Scientist: The target is large ribosomal subunit protein bL28 from Maricaulis maris. Our nanobody sits where the target's strands, a helical stretch and nearby loops meet.

Target sequence: MARRCELTGTGVLTGNNVSHAQNKSRRRFLPNLCDVTLASEKLGRGFKLRVAAKALRSVDHVGGLDVYLLKARDEKLSDKALKIKRDLKKAMAA

Starting nanobody, numbered sequentially: EVQLLESGGGEVQPGGSLRLSCAASGFTFSESSMSWYRQAPGKQREWVSVISSRGGTAYAESVKGRFTISRDNAKNTLYLQMSSLRAEDTAVYYCAKGKYDYLISIPEYWGQGTLVTVKP

Folding the sequences together gives this model.
């Protein structure tokens, strides 16, 4: 069962498993997801998320969760992340 | 070698206060997010708070308004000031060094823990 990154919404394994039968010796394609708390400085909250390591590096590179969410296109975000982004934008408008 | 040494745990009455300390060595303390976690008997370890290298903070909802995380980069020490303590706060409290900064709490090193008991 493929797990999904709760920041980007993608599975670390691709959704197209065309080599499934041929690659049973490589069942090692479980997602490399990290259990993490990503905190928003603006919201003052932590969000417990299971996140792909690549996405975590992206968050670190841009300077934290708030910056990451504001820069990301909405279609690149999971439903959970998009809800956080909306809350973040609301807090910034206040 | 990364070392994290918690202290300050003990027994307190409900409504009481404690200050936990975590002495850190073996890494550049001033460049890391640092976190507190806790584990009550029979429960999974849960995140309590995080502080970034620049002093930004965030808290679990259950402790917001009662706990204050802080750091002293000159002393390589992380603190957790706990007030208005409740029986539900009884747990072993762990200091954790995160892999990243910017309020990203993904612990790569843990201390051994300090026990806080809030007596009924």
């Amino acid at each position: 069962m493929a797990r999904r990154c709760e920041l980007t919404g993608t599975g670390v394994l691709t959704g197209n498993n065309v080599s499934h039968a041929q690659n049973k010796s490589r069942r090692r394609f479980l997602p490399n997801l990290c259990d993490v708390t990503l905190a928003s400085e603006k919201l003052g909250r932590g969000f417990k998320l299971r996140v792909a390591a690549k996405a975590l590096r992206s968050v670190d590179h841009v300077g934290g969760l708030d910056v990451y969410l504001l820069k990301a296109r909405d279609e690149k975000l999971s439903d959970k992340a998009l809800k956080i982004k909306r809350d973040l934008k609301k807090a910034m408008a206040a | 070698e990364v070392q994290l040494l918690e202290s300050g745990g003990g027994e307190v009455q409900p409504g009481g206060s404690l200050r936990l300390s975590c002495a850190a060595s073996g890494f550049t303390f001033s460049e890391s997010s640092m976190s507190w976690y806790r584990q009550a008997p029979g429960k999974q370890r849960e995140w309590v708070s995080v502080i970034s290298s620049r002093g930004g903070t965030a808290y679990a909802e259950s402790v917001k308004g009662r706990f204050t995380i802080s750091r002293d980069n000159a002393k390589n020490t992380l603190y957790l000031q706990m007030s208005s303590l409740r029986a539900e706060d009884t747990a072993v409290y762990y200091c954790a060094k995160g892999k990243y900064d910017y309020l990203i709490s993904i612990p790569e090193y843990w201390g051994q823990g300090t026990l806080v008991t809030v007596k009924p």

Colleague: Its CDR3 pairs with a target strand and reaches the helix, with support from framework Trp47 and Lys64. All structures and outcomes here are computed, and none is confirmed by experiment.

Scientist: Take E31D/Y102A. In the binder, Glu31 of CDR1 has no steady contact, while Tyr102 of CDR3 lies against target Gly63 and Gly64.

Colleague: That is a better predicted binder, so both mutations carry forward. Asp31 still lacks a steady contact, and Ala102 touches only Gly63. A small residue may fit this loop more easily, but neither mutation can take the credit alone.

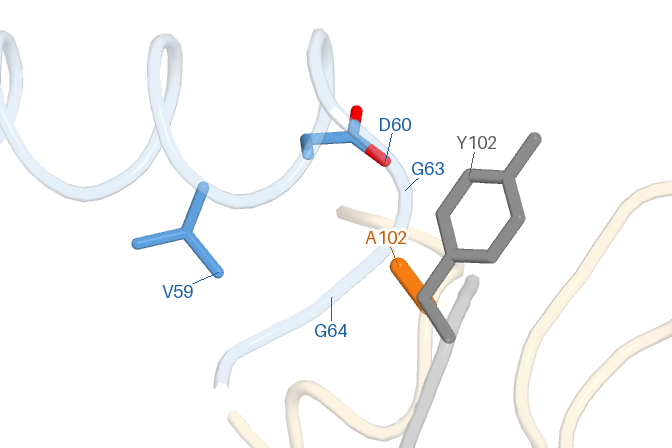
Y102A near target Asp60, Gly63 and Gly64, with the old side chain gray, the new one orange and target residues blue. The close-ups each come from a single predicted structure, whose polar contacts are dashed; some don't hold up in repeat predictions, and the text doesn't count them.

Scientist: What about I104L/I106F in CDR3? Ile104 contacts target Leu38, Val59 and Asp60, and Ile106 meets Cys34 and Val36.

Colleague: Predicted binding is about the same, so neither is kept. Leu104 touches target Val36, Leu38 and Leu56, Phe106 adds Leu56, and binder Ala102 gains a backbone hydrogen bond to Asp60. The new contacts may simply offset those lost.

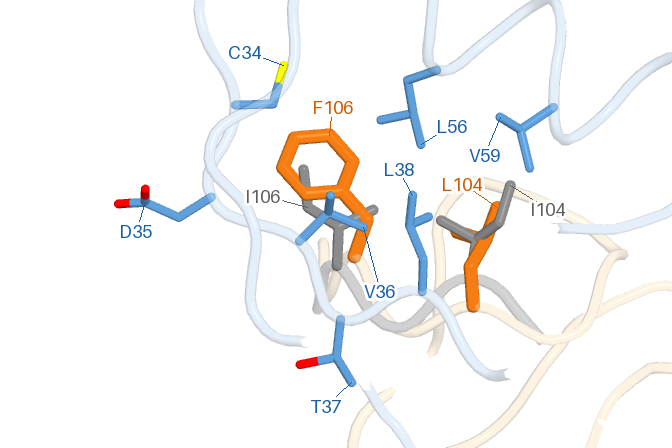
I104L/I106F beside target Cys34, Val36, Leu38 and Leu56.

Scientist: And I104V, shortening the side chain that spans target Leu38, Val59 and Asp60?

Colleague: It is predicted to destabilize the complex greatly. Valine retains only Leu38, although binder Ala102 again bonds to Asp60. Isoleucine's extra carbon probably helps bridge strand and helix.

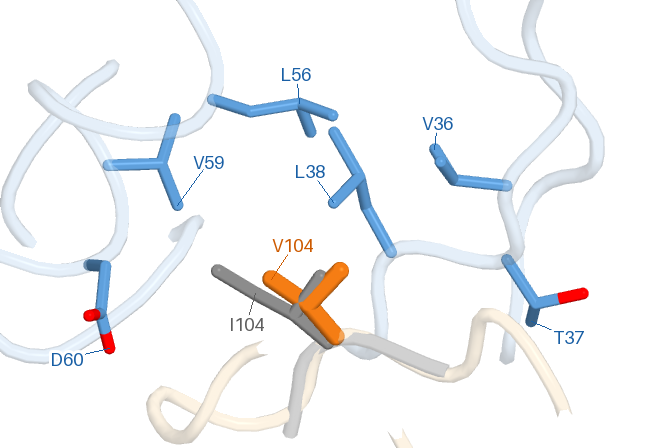
I104V among target Leu38, Val59 and Asp60.

Scientist: In CDR3, Asp101 hydrogen-bonds through its backbone to target Asp60. What does D101N do?

Colleague: Predicted binding hardly changes, and aspartate stays. Asn101 keeps the bond, while binder Ala102 trades target Gly63 for Asp60. Removing the charge is apparently not enough to matter.

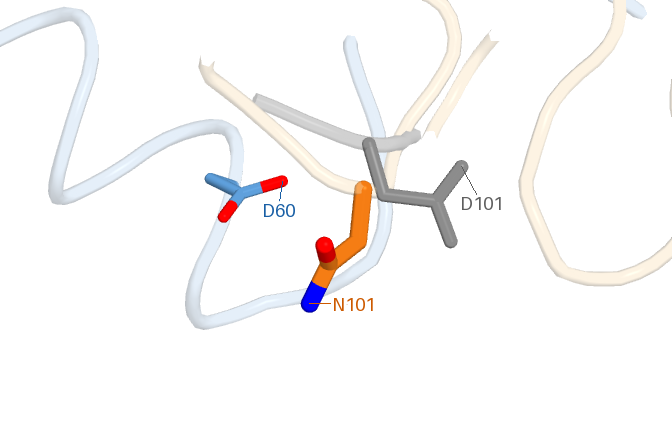
D101N beside target Asp60.

Scientist: In CDR2, Val50 grazes target Ala39, and Ala58 rests on Gly44 and Arg45. How does V50Q/A58N fare?

Colleague: It is a far poorer predicted binder, with no reliable placement on the target. Larger polar groups may not fit there, though either mutation could be responsible.

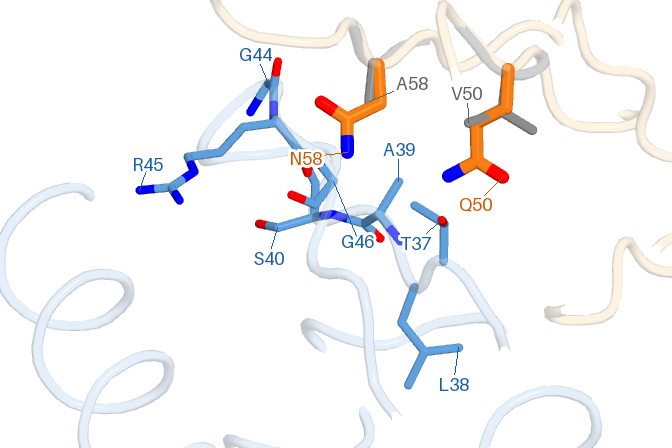
V50Q/A58N laid onto the earlier design's pose, near target Ala39, Gly44 and Arg45.

Scientist: Consider Y100L/S105W in CDR3. Tyr100 covers target Leu56, Arg57 and Asp60, and Ser105 pairs backbone to backbone with Thr37.

Colleague: The prediction is strong destabilization, and the binding geometry becomes uncertain. Losing the ring on the helix could hurt, as could forcing tryptophan against the strand.

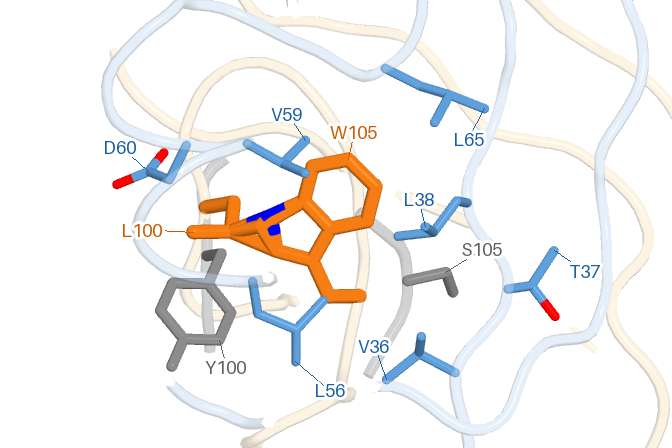
Y100L/S105W near target Thr37, Leu56 and Asp60.

Scientist: Suppose only that partner of target Thr37 changes, with S105H?

Colleague: This design is also a much poorer predicted binder, without a dependable pose. Although serine's bond uses its backbone, a bulky side chain probably keeps the strands from pairing closely.

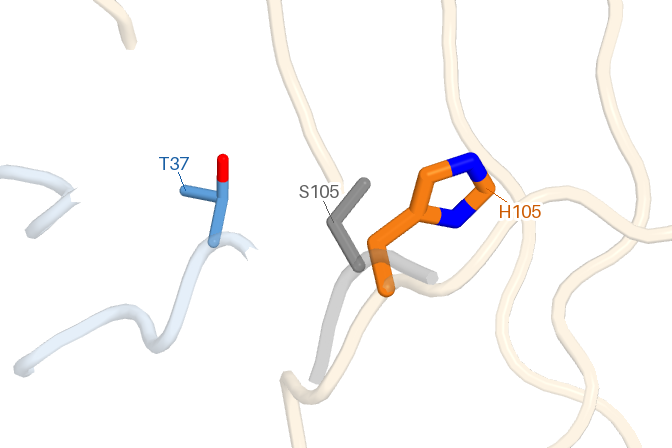
S105H beside target Thr37.

Scientist: Gly56 in CDR2 just brushes target Glu41. What happens with G56S?

Colleague: It is predicted to bind about as well as the best design so far, and is not kept. Serine touches Glu41 and hydrogen-bonds to it, but may only be replacing bonds to water.

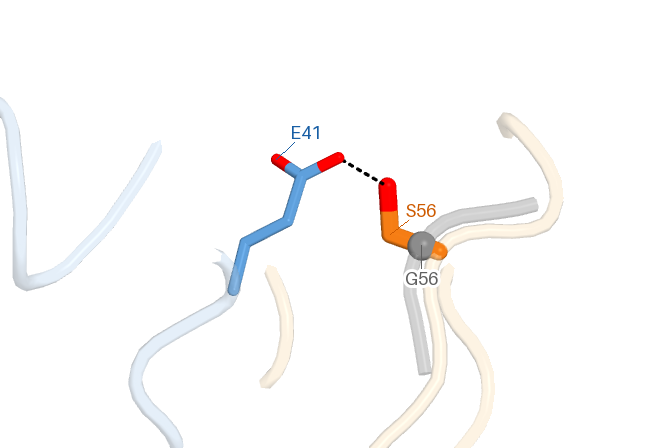
G56S beside target Glu41.

Scientist: What about D101Q, where the binder's backbone bonds to target Asp60?

Colleague: That is predicted to stabilize the complex, giving the best design so far. Gln101 keeps the bond, and binder Ala102 adds its own to Asp60 while leaving Gly63. Less charge repulsion might help, but asparagine offers that too, with similar contacts, so glutamine's advantage is unexplained.

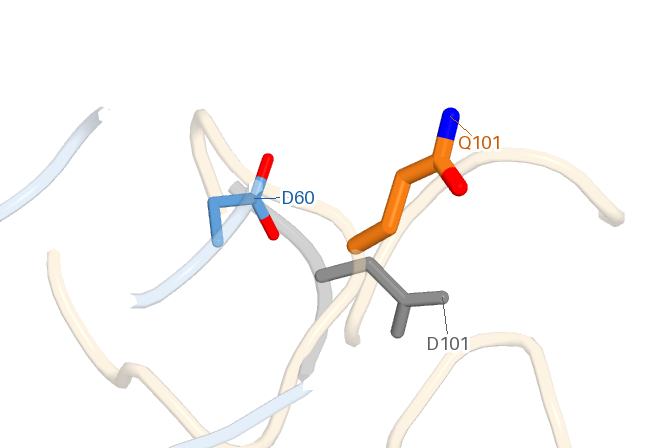
D101Q beside target Asp60.

Scientist: Now T57Q/L103K. Thr57 in CDR2 skims target Glu41. Leu103 in CDR3 lies against Ala39 and Glu41, sharing a backbone hydrogen bond with Ala39.

Colleague: The result is a far poorer predicted binder. Gln57 has no steady contact, while Lys103 keeps leucine's contacts and adds a salt bridge to Glu41. Stripping water from lysine may cost more than the bridge returns, though the two mutations are not separated.

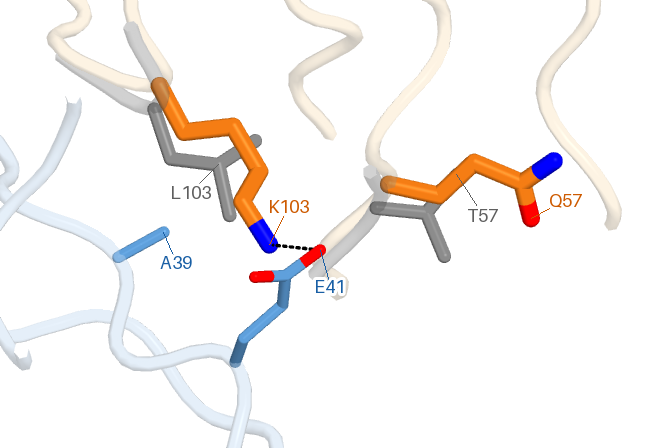
T57Q/L103K near target Ala39 and Glu41.

Scientist: And A102H/L103N? Binder Ala102 now touches and bonds to target Asp60, and Leu103 still covers Ala39 and Glu41.

Colleague: Together they are predicted to destabilize the complex severely. Both backbone bonds survive, His102 leans on target Gly63 and Gly64, and Asn103 hydrogen-bonds to Glu41. The bond to target Gly44 also passes from binder Lys64 to Tyr59. Added bulk or the loss of leucine's nonpolar surface may shift the fit.

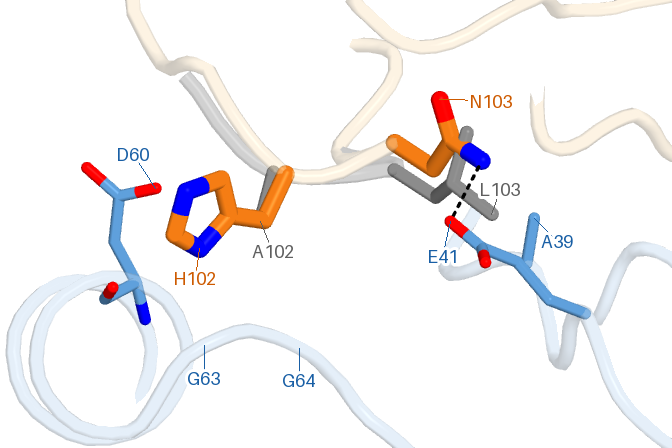
A102H/L103N near target Ala39, Glu41, Asp60 and Gly63.

Scientist: Binder Ala58 now lightly touches target Ala39, Gly44 and Arg45. What does A58D give?

Colleague: A much poorer predicted binder, which cannot be placed with confidence. Despite the nearby arginine, there may be too little room for a larger polar group, which would also fit the design containing A58N.

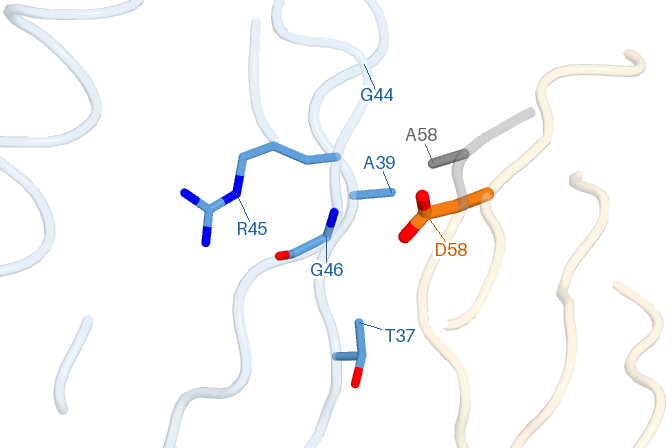
A58D near target Ala39, Gly44 and Arg45.

Scientist: How about G98N? That CDR3 glycine has no steady target contact.

Colleague: It makes a better predicted binder and carries forward. Asn98 has no steady contact either, so the interface offers no direct explanation. It might restrain the loop, since asparagine is less flexible than glycine.

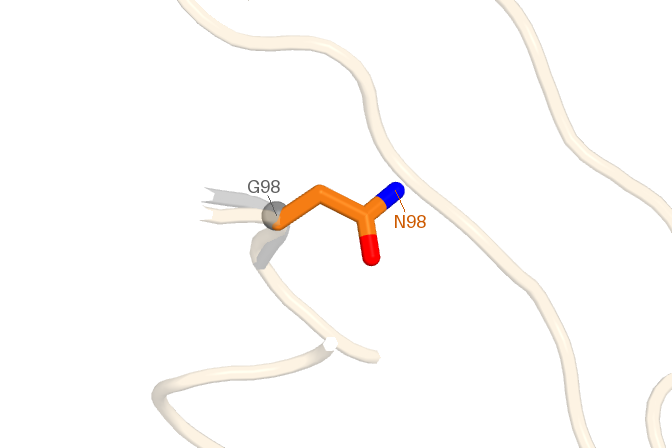
G98N, with no target residue close enough to be drawn.

Scientist: Back in CDR2, where Gly56 grazes target Glu41, what about G56R?

Colleague: Predicted stability is essentially unchanged, so glycine stays. Arginine rests against Glu41 and forms a salt bridge. As with serine, competition from water may cancel the benefit.

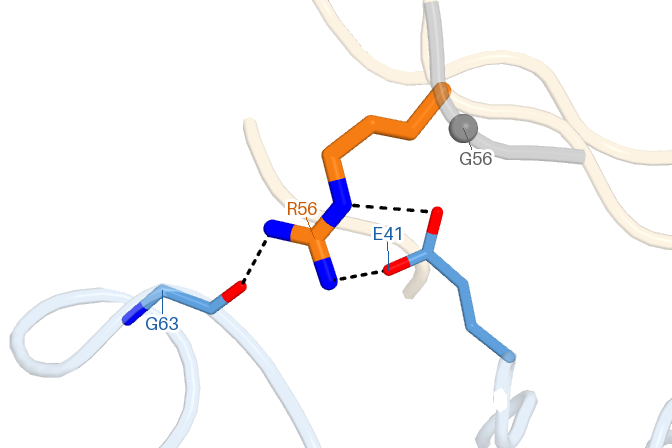
G56R near target Glu41 and Gly63.

Scientist: L103Q/I104N changes both the leucine on target Ala39 and Glu41 and the isoleucine on Leu38, Val59 and Asp60. What follows?

Colleague: The complex is predicted to be greatly destabilized, and no trustworthy pose emerges. Two polar amides probably cannot replace the hydrophobic packing at the center of the interface.

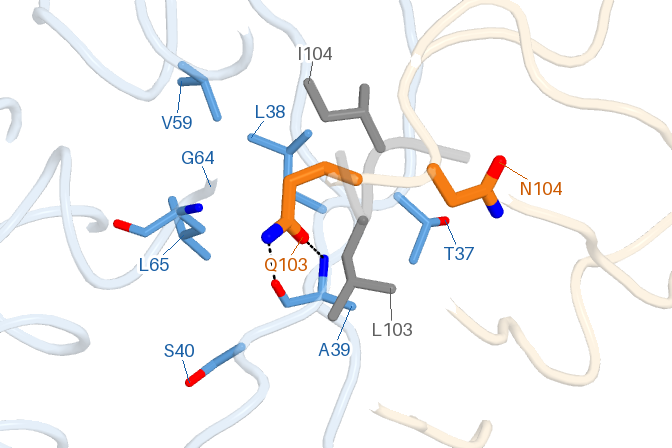
L103Q/I104N near target Leu38, Ala39 and Val59.

Scientist: Binder Ile104 still contacts target Leu38, Val59 and Asp60. How does I104V fare with Asn98 and Gln101 in the loop?

Colleague: Once more it is a far poorer predicted binder. Valine again reaches only Leu38, suggesting that those mutations cannot make up for its shorter reach.

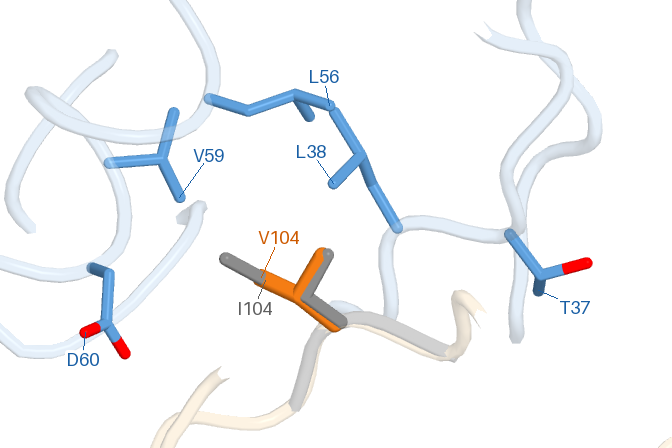
I104V near target Leu38, Leu56, Val59 and Asp60.

Scientist: And Y100H, swapping the ring that lies on target Leu56, Arg57 and Asp60?

Colleague: That swap is predicted to destabilize the complex sharply. Histidine keeps Leu56 and Asp60 but loses Arg57. Its smaller, more polar ring probably covers the helix less well.

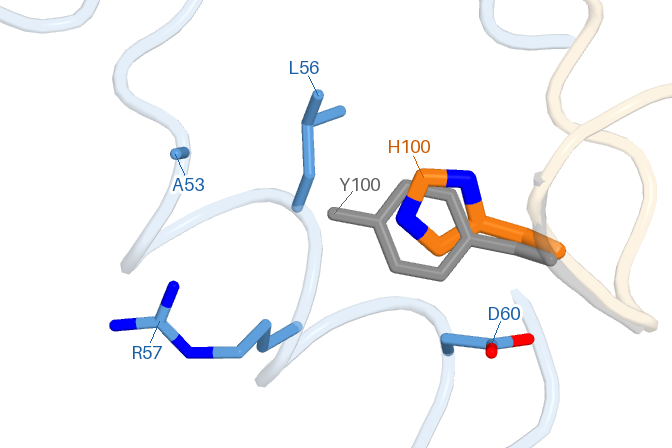
Y100H beside target Ala53, Leu56, Arg57 and Asp60.

Scientist: What about G56R/L103Y? Binder Gly56 brushes target Glu41, while Leu103 touches it and pairs with Ala39.

Colleague: This is a much poorer predicted binder than the best design so far. Arg56 forms its salt bridge, and Tyr103 contacts target Ala39, Ser40 and Glu41 but loses the backbone bond. Since G56R alone is neutral, tyrosine is the likely cause, perhaps by prying the backbones apart.

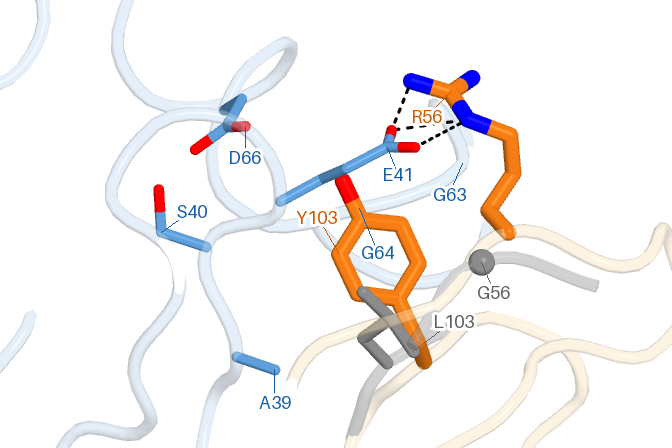
G56R/L103Y near target Ala39, Ser40 and Glu41.

Scientist: Which design is best overall?

Colleague: The one carrying E31D/G98N/D101Q/Y102A, a far better predicted binder than the start. Its sequence is: EVQLLESGGGEVQPGGSLRLSCAASGFTFSDSSMSWYRQAPGKQREWVSVISSRGGTAYAESVKGRFTISRDNAKNTLYLQMSSLRAEDTAVYYCAKNKYQALISIPEYWGQGTLVTVKP

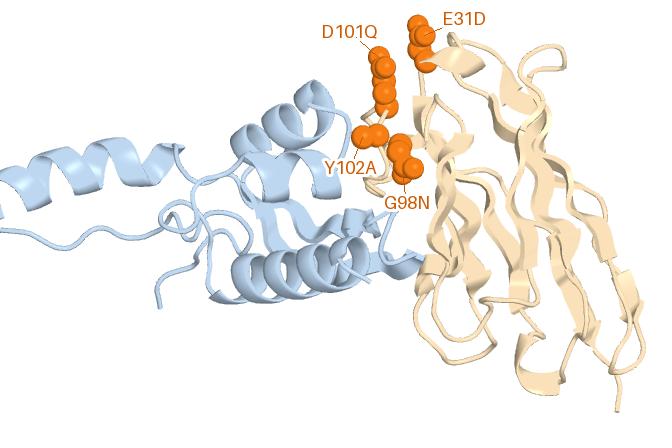
The whole final complex, with the target pale blue, the binder pale orange and side chains that differ from the start as orange spheres.

Scientist: So what does this target want from a binder?

Colleague: The predictions favor a CDR3 whose backbone pairs with target Ala39 and Thr37, using a nonpolar leucine at 103 and a small serine at 105. Binder position 104 needs a hydrophobic side chain long enough to reach the helix, and Tyr100 supplies a broad ring against that helix. Ile106 covers target Cys34 and Val36, with phenylalanine tolerated alongside Leu104. In the framework, Trp47 rests on target Thr37 and Gly46, and Lys64 bonds to Gly44.

They also favor binder Gln101 and Ala102, whose backbones bond to target Asp60, and Asn98, which has no steady contact. They disfavor bulk at binder position 105, larger polar residues at 58, valine at 104, histidine at 100, and designs with polar or aromatic replacements at 103. Extra hydrogen bonds or salt bridges to target Glu41 bring no predicted gain.